Editing a nanobody against a DUF4160 protein

The target is a DUF4160 domain-containing protein from Hyphomicrobiales: MPTVLRWGPYRAFFYSNESGEPAHVHVRAGNSEAKFWLHDLSIAVNAGFSAHEIDAILRHLRSHRELLEGKWHEHFGN

The starting nanobody, numbered sequentially along its chain, is: EVQLVESGGGVVQPGGSLRLSCAASGFTFSDYAMYWYRQAAGIERELIASILKSGRGYYVDSVKGRFTISRDNSENTMYLQMNSLRAEDTGLYYCARKPSPGEIADEDDYYWGQGTLVTVSS

Folding the sequences together gives this model.
Amino acid sequence: MPTVLRWGPYRAFFYSNESGEPAHVHVRAGNSEAKFWLHDLSIAVNAGFSAHEIDAILRHLRSHRELLEGKWHEHFGN
Amino acid sequence: EVQLVESGGGVVQPGGSLRLSCAASGFTFSDYAMYWYRQAAGIERELIASILKSGRGYYVDSVKGRFTISRDNSENTMYLQMNSLRAEDTGLYYCARKPSPGEIADEDDYYWGQGTLVTVSS
């Protein structure tokens, strides 16, 4: 999966076949992965991240939410 | 050959303004979203603004309200107007383009300019 945003051990990406869902992003590090809705940064799925790691991920996503929304819309609005 | 050439960097006092340009050649500029990244010393490049081919811009929170991304497709040029500059804005500023207009791609595979240096100091 191509990376749309990378920081520390984390990478954010989109699955290509999820265009029918609200804008969201997946974040992976090692064997852990989580899915977040972009409009309110609520968590949809958490597979393996601790609460502390989720808080750190959310801080980064919050500061980059608009950029991630832009990349989401680029894939469907170009 | 795809080329991206940044210009407009310089030394400016806190609170000042600069306008960066990214001159593009070797491709159909109007077909692509374009990106501005910055790199401070000792850290990784960070995405700070993007612009869709429609002209709609997106920003990281730390620059929103201070920076404006724009494009002029007739001049094959993207711009970054930077106002209310702070010491933390110091760094090399790069423009970038993804490898194909319709596909998700890793940033490692983007085309990159050489960077233009912005220094904000009193």
């Amino acid at each position: 999966m191509p990376t749309v945003l990378r920081w520390g051990p984390y990478r954010a990406f989109f699955y290509s076949n999820e265009s029918g869902e609200p804008a969201h992003v997946h974040v992976r590090a090692g064997n852990s992965e989580a899915k977040f809705w972009l409009h309110d940064l609520s968590i949809a799925v958490n597979a393996g991240f601790s609460a502390h790691e989720i808080d750190a991920i959310l801080r980064h996503l919050r500061s980059h939410r608009e950029l991630l929304e832009g990349k989401w819309h680029e894939h469907f609005g170009n | 050959e795809v080329q991206l050439v940044e210009s407009g960097g310089g030394v400016v006092q806190p609170g000042g303004s600069l306008r960066l340009s990214c001159a593009a050649s070797g491709f159909t500029f109007s077909d692509y979203a374009m990106y501005w990244y910055r790199q401070a010393a000792g850290i990784e490049r960070e995405l700070i603004a993007s612009i869709l081919k429609s002209g709609r811009g997106y920003y990281v929170d730390s620059v929103k309200g201070r920076f404006t991304i724009s494009r002029d497709n007739s001049e094959n040029t993207m711009y970054l107007q930077m106002n209310s500059l702070r010491a933390e804005d110091t760094g090399l500023y790069y423009c970038a383009r993804k490898p194909s207009p319709g596909e998700i791609a890793d940033e490692d595979d983007y085309y990159w300019g050489q960077g233009t240096l912005v220094t904000v100091s009193s």

All structures and outcomes here are model predictions, untested by experiment.

The first mutant is Y59N, at a CDR2 tyrosine whose backbone hydrogen-bonds to target Glu66. The edit is predicted to weaken binding greatly. The model finds no reliable placement for the binder, which a backbone contact alone doesn't explain.

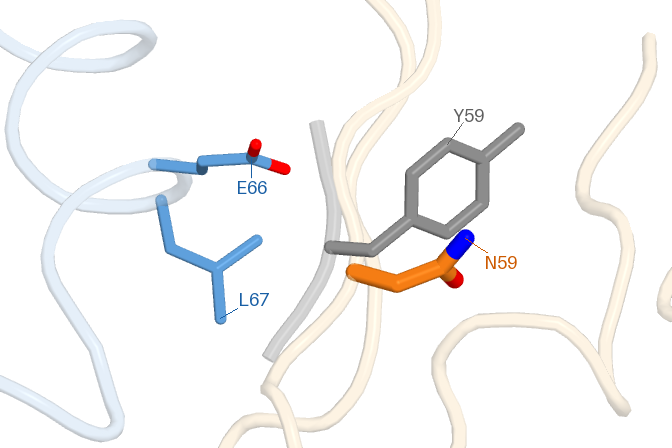
Y59N near target Glu66 and Leu67, with the old side chain gray, the new one orange and target residues blue. Only one of the repeated predictions is pictured each time, with dashes for its possible hydrogen bonds; the description keeps to bonds found in a majority of the models.

I104D changes a CDR3 isoleucine resting against target Pro2, Phe14 and His75. The modelled interaction is favoured, and this mutant becomes the incumbent, the design that subsequent edits build on. Asp104 touches target Pro2, Val4 and His75 and hydrogen-bonds to the histidine, suggesting that this spot rewards a polar partner.

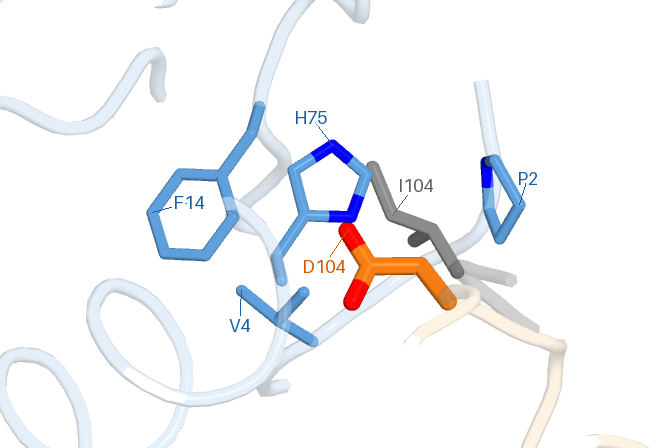
I104D among target Pro2, Val4, Phe14 and His75.

A33H+K98Y alters two residues touching target Glu74, with binder Lys98 supplying a salt bridge. Predicted affinity falls far below the incumbent's. No convincing complex forms, perhaps because the rings crowd the glutamate while its charge partner disappears.

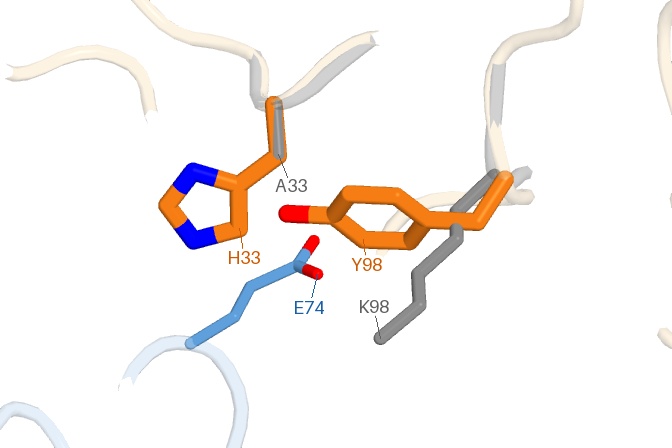
A33H+K98Y by target Glu74, laid onto the earlier pose.

E103I+D104I replaces Glu103, which has no steady contact, and Asp104, the partner of target His75. The pair weakens computed binding. Ile103 grazes that histidine, while Ile104 meets target Pro2, Phe14, His75 and Phe76. Hydrophobic contact apparently cannot make up for the lost acids and hydrogen bond.

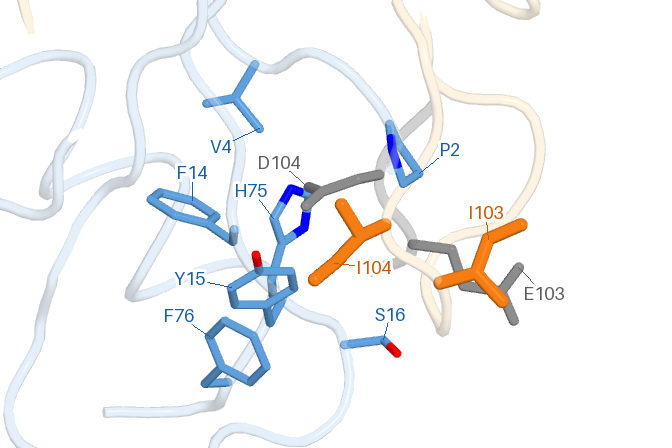
E103I+D104I near target Pro2, Phe14, His75 and Phe76.

In S50K+G102P+D104L, the outgoing serine brushes target Leu67, the glycine brushes target Glu74 and His75, and the aspartate bonds to that histidine. Interaction is predicted to be strongly disfavoured. With no trustworthy pose, the edits' effects cannot be separated.

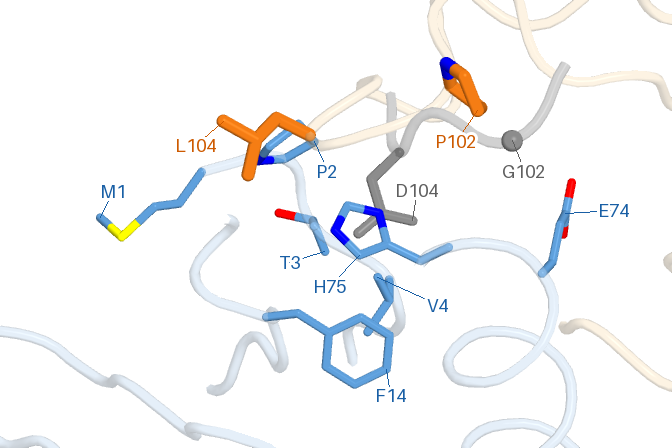
G102P and D104L, laid onto the earlier pose, near target Pro2, Val4, Glu74 and His75.

A33P changes the CDR1 alanine lying against target Glu74. Expected affinity is roughly maintained, and the incumbent stays. Proline keeps the contact, and binder Tyr35 gains packing on the same glutamate as Lys98 loses it. Binder Asp108 also pairs with target Arg6, so gains and losses may cancel.

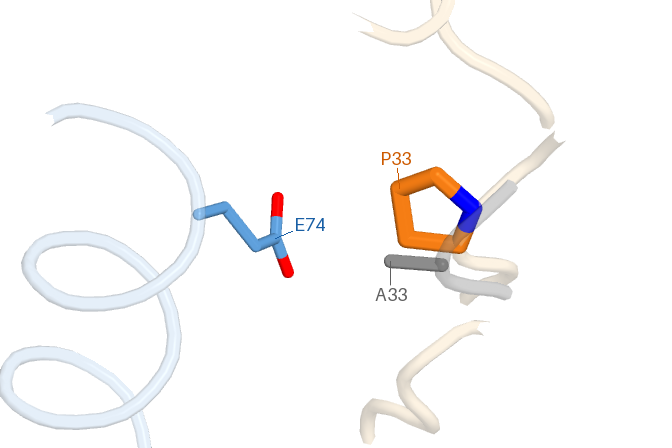
A33P beside target Glu74.

Y35R+Y58F+D104I alters three contacts: Tyr35 with target Lys71 and Glu74, Tyr58 with target Glu66, Leu67 and Gly70, and Asp104 with target His75. Together the edits weaken predicted binding. Arg35 forms a salt bridge to target Glu74 and Phe58 covers more helix, but hydrogen bonds to target Thr3, Lys71 and His75 vanish, which may outweigh those gains.

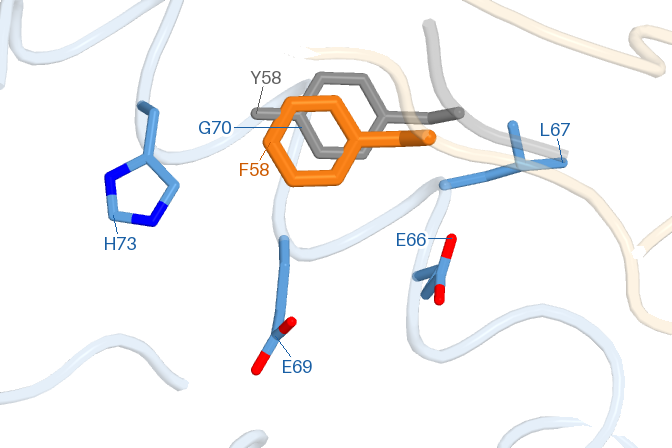
Y58F along target Glu66, Leu67, Glu69, Gly70 and His73.

A33P+Y58F revisits the alanine on target Glu74 and the tyrosine on target Glu66, Leu67 and Gly70. The computed interaction is favoured, so both edits join I104D in the incumbent. Phe58 also reaches target His73, and the shifts seen with A33P recur, though Asp104 loses its bond to target His75. Since proline alone changes little, the phenylalanine probably helps, at least in this combination.

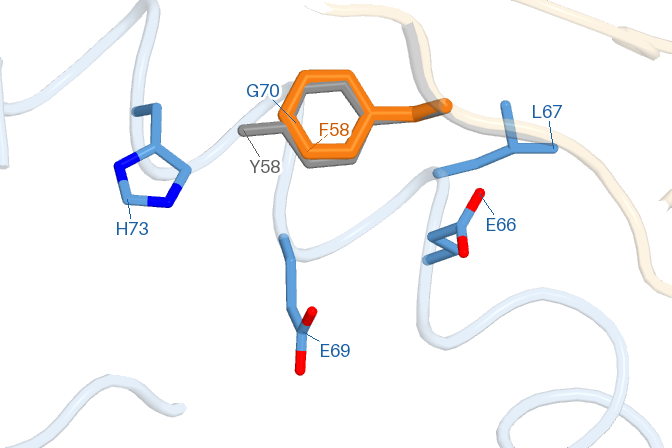
Y58F beside target Glu66, Leu67, Gly70 and His73.

L52F+R56K+K98V replaces a leucine on target His73 and Glu74, an arginine skimming that histidine, and the lysine paired with that glutamate. Predicted affinity drops sharply, and the binder has no dependable placement. Losing the Lys98 salt bridge is again a plausible cause, though no mutant isolates it.

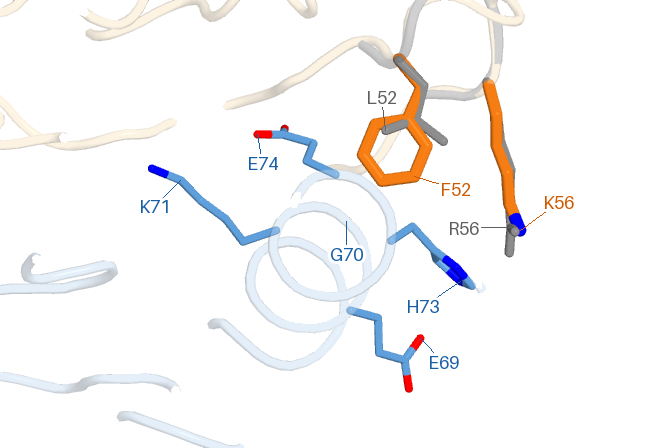
L52F and R56K, laid onto the earlier pose, near target Gly70, His73 and Glu74.

Next is S50F+D104Y+D106I. In the incumbent, Ser50 lightly touches target Leu67 and Glu74, Asp104 touches target Val4 and pairs with target Lys71, and Asp106 hydrogen-bonds to target Thr3. The edits greatly weaken modelled binding. Phe50 lies on the helix and Tyr104 on target Pro2 and Thr3, while Ile106 disengages and binder Tyr35 loses its packing. Trading polar links for bulk seems costly.

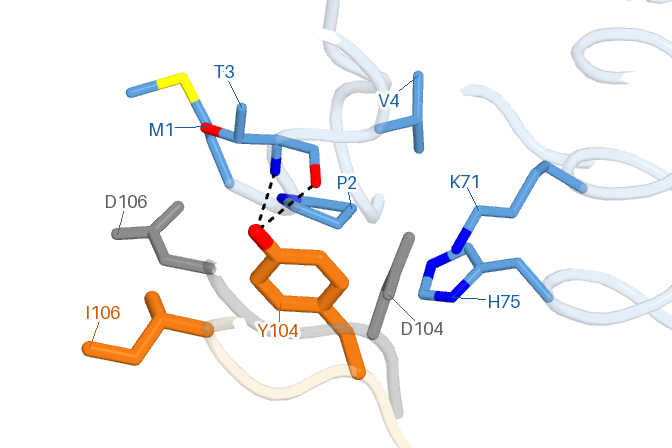
D104Y and D106I near target Pro2, Thr3, Val4 and Lys71.

Y35W+E107D+D108E changes the tyrosine on target Lys71 and Glu74 and two acids paired with target Arg6. Interaction is expected to be heavily disfavoured. No credible pose emerges; tryptophan may be too large here, although the resized acids could contribute.

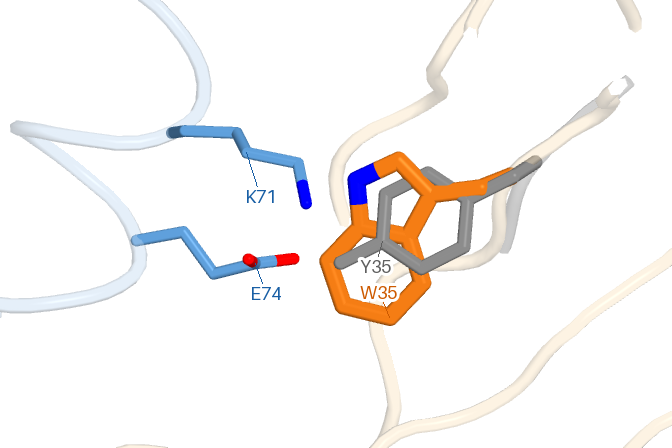
Y35W by target Lys71 and Glu74.

P33A+F58S replaces the proline on target Glu74 and the ring spanning target Glu66, Leu67, Gly70 and His73. Computed affinity decreases steeply. Ala33 hardly reaches its glutamate, and Ser58 keeps only target Glu66 and Leu67. Glycine leaves an open patch on a helix, and a ring probably covers target Gly70 as serine cannot.

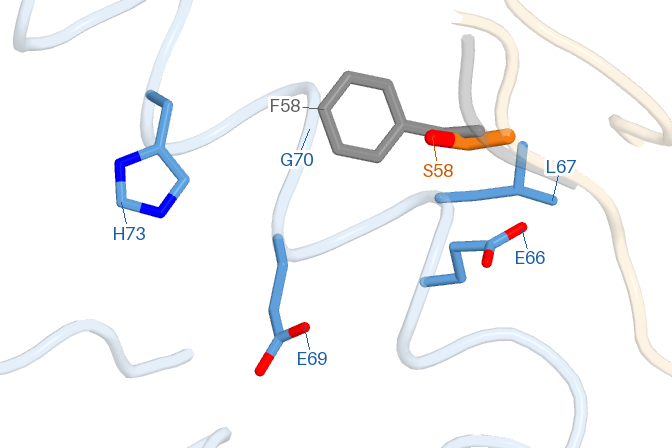
F58S along target Glu66, Leu67, Gly70 and His73.

Y35F+Y59F+Y110H edits tyrosines that hydrogen-bond to target Glu74, Glu66 and Lys71 respectively, Tyr59 through its backbone. The combination severely weakens predicted binding. The model cannot settle on a complex, possibly because the hydroxyls of binder Tyr35 and Tyr110 help position it.

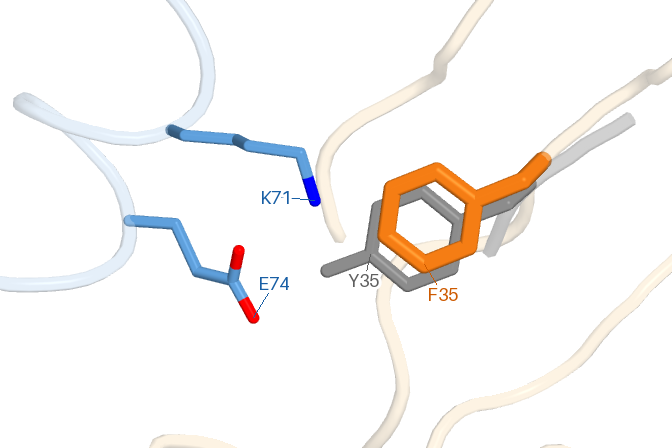
Y35F by target Lys71 and Glu74.

S54D+E103R+E107D changes two residues without steady contacts and Glu107, which pairs with target Arg6. The modelled interaction is favoured, and all three edits enter the incumbent. Asp54 and Arg103 still make no steady contact, Asp107 keeps the bridge, and binder Asp106 switches from target Thr3 to Arg6. Acids gathering around that arginine may explain the gain, but no single edit can be credited.

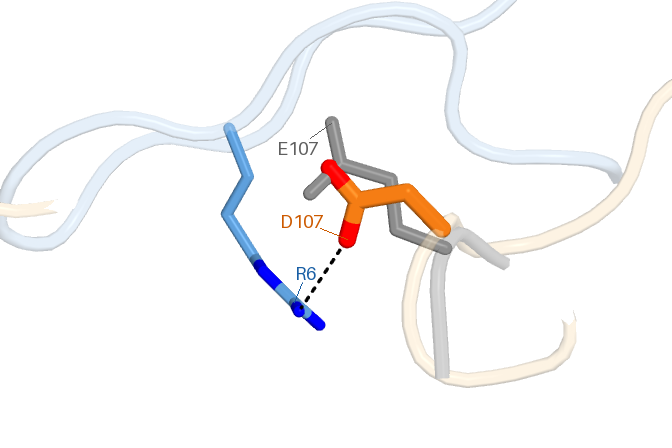
E107D beside target Arg6.

F58Y adds a hydroxyl to the ring on target Glu66, Leu67, Gly70 and His73. Predicted affinity is about maintained, and the incumbent keeps Phe58. Tyrosine touches the same residues, suggesting that the ring is what counts in this background.

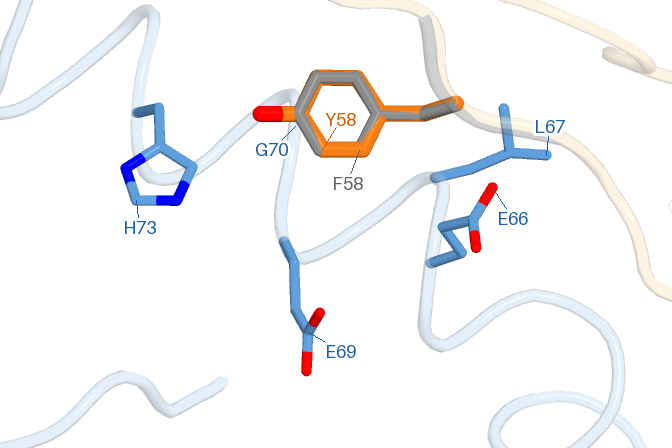
F58Y along target Glu66, Leu67, Gly70 and His73.

G102K gives a side chain to a glycine that skims target Glu74 and His75. It leaves computed binding essentially as is, and is not kept. Lysine's contacts are just as faint, so its charge probably finds little use.

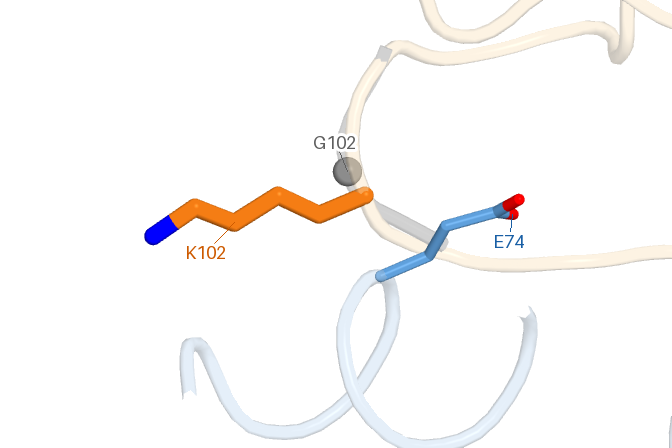
G102K near target Glu74.

D104Y replaces an aspartate that pairs with target Lys71 but sits near the like charge of target Glu74. Interaction is predicted to be strongly disfavoured. Tyrosine touches target Pro2, Val4, Lys71 and His75 and hydrogen-bonds to the lysine's backbone, yet this seems a poor substitute for a compact acid and its salt bridge.

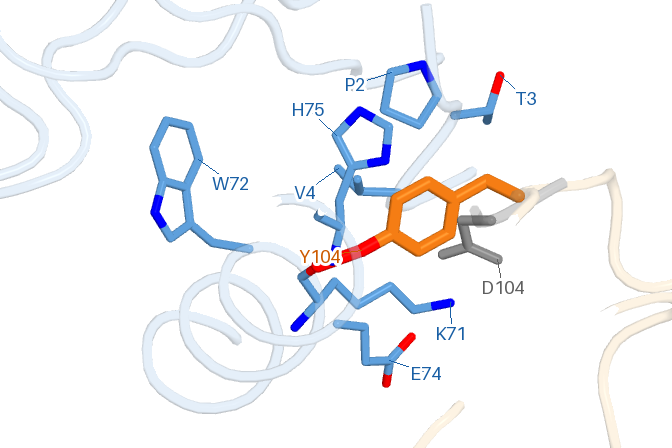
D104Y among target Pro2, Val4, Lys71, Glu74 and His75.

P33V changes the proline against target Glu74. Expected affinity falls far below the incumbent's. Valine keeps the contact, but despite some gains elsewhere, binder Tyr35 and Leu52 lose packing on that glutamate and Phe58 leaves target His73. The branched side chain may shift its neighbours.

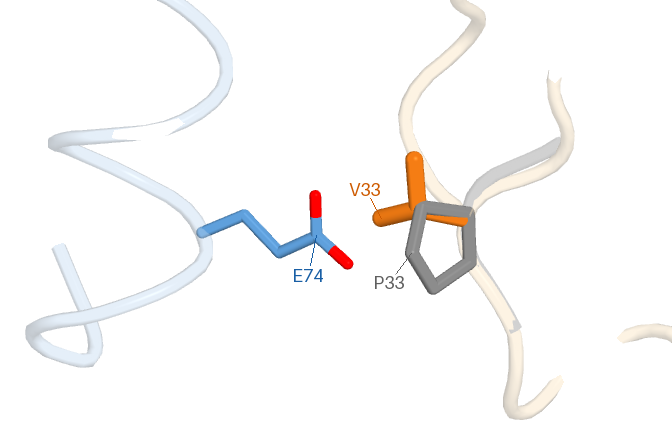
P33V beside target Glu74.

The best design carries A33P+S54D+Y58F+E103R+I104D+E107D. It is predicted to bind far better than the start, with moderate confidence in its interface: EVQLVESGGGVVQPGGSLRLSCAASGFTFSDYPMYWYRQAAGIERELIASILKDGRGFYVDSVKGRFTISRDNSENTMYLQMNSLRAEDTGLYYCARKPSPGRDADDDDYYWGQGTLVTVSS

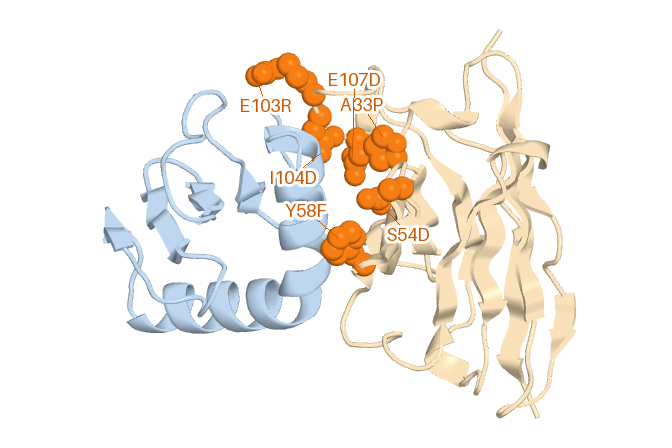
The final complex, with the target pale blue, the binder pale orange and side chains that differ from the start as orange spheres.

The predictions favour a binder that covers the target's helix and complements its charges. Binder position 58 wants an aromatic ring, Phe or Tyr, over target Gly70, while hydrophobic framework residues Leu47 and Val60 cover target Leu67. Binder Lys64 and the Tyr59 backbone hold target Glu66. Around target Glu74, the favoured set is Pro or Ala at 33, Tyr35, Leu52 and positively charged Lys98.

In CDR3, the predictions favour Asp104 and Tyr110 facing target Lys71, and aspartates at 106 to 108 facing target Arg6. They disfavour hydrophobic or aromatic residues at 104 and valine at 33. Shrinking residue 58, enlarging Ser50 and replacing Tyr35 or Lys98 also look risky, although that evidence comes only from combined edits.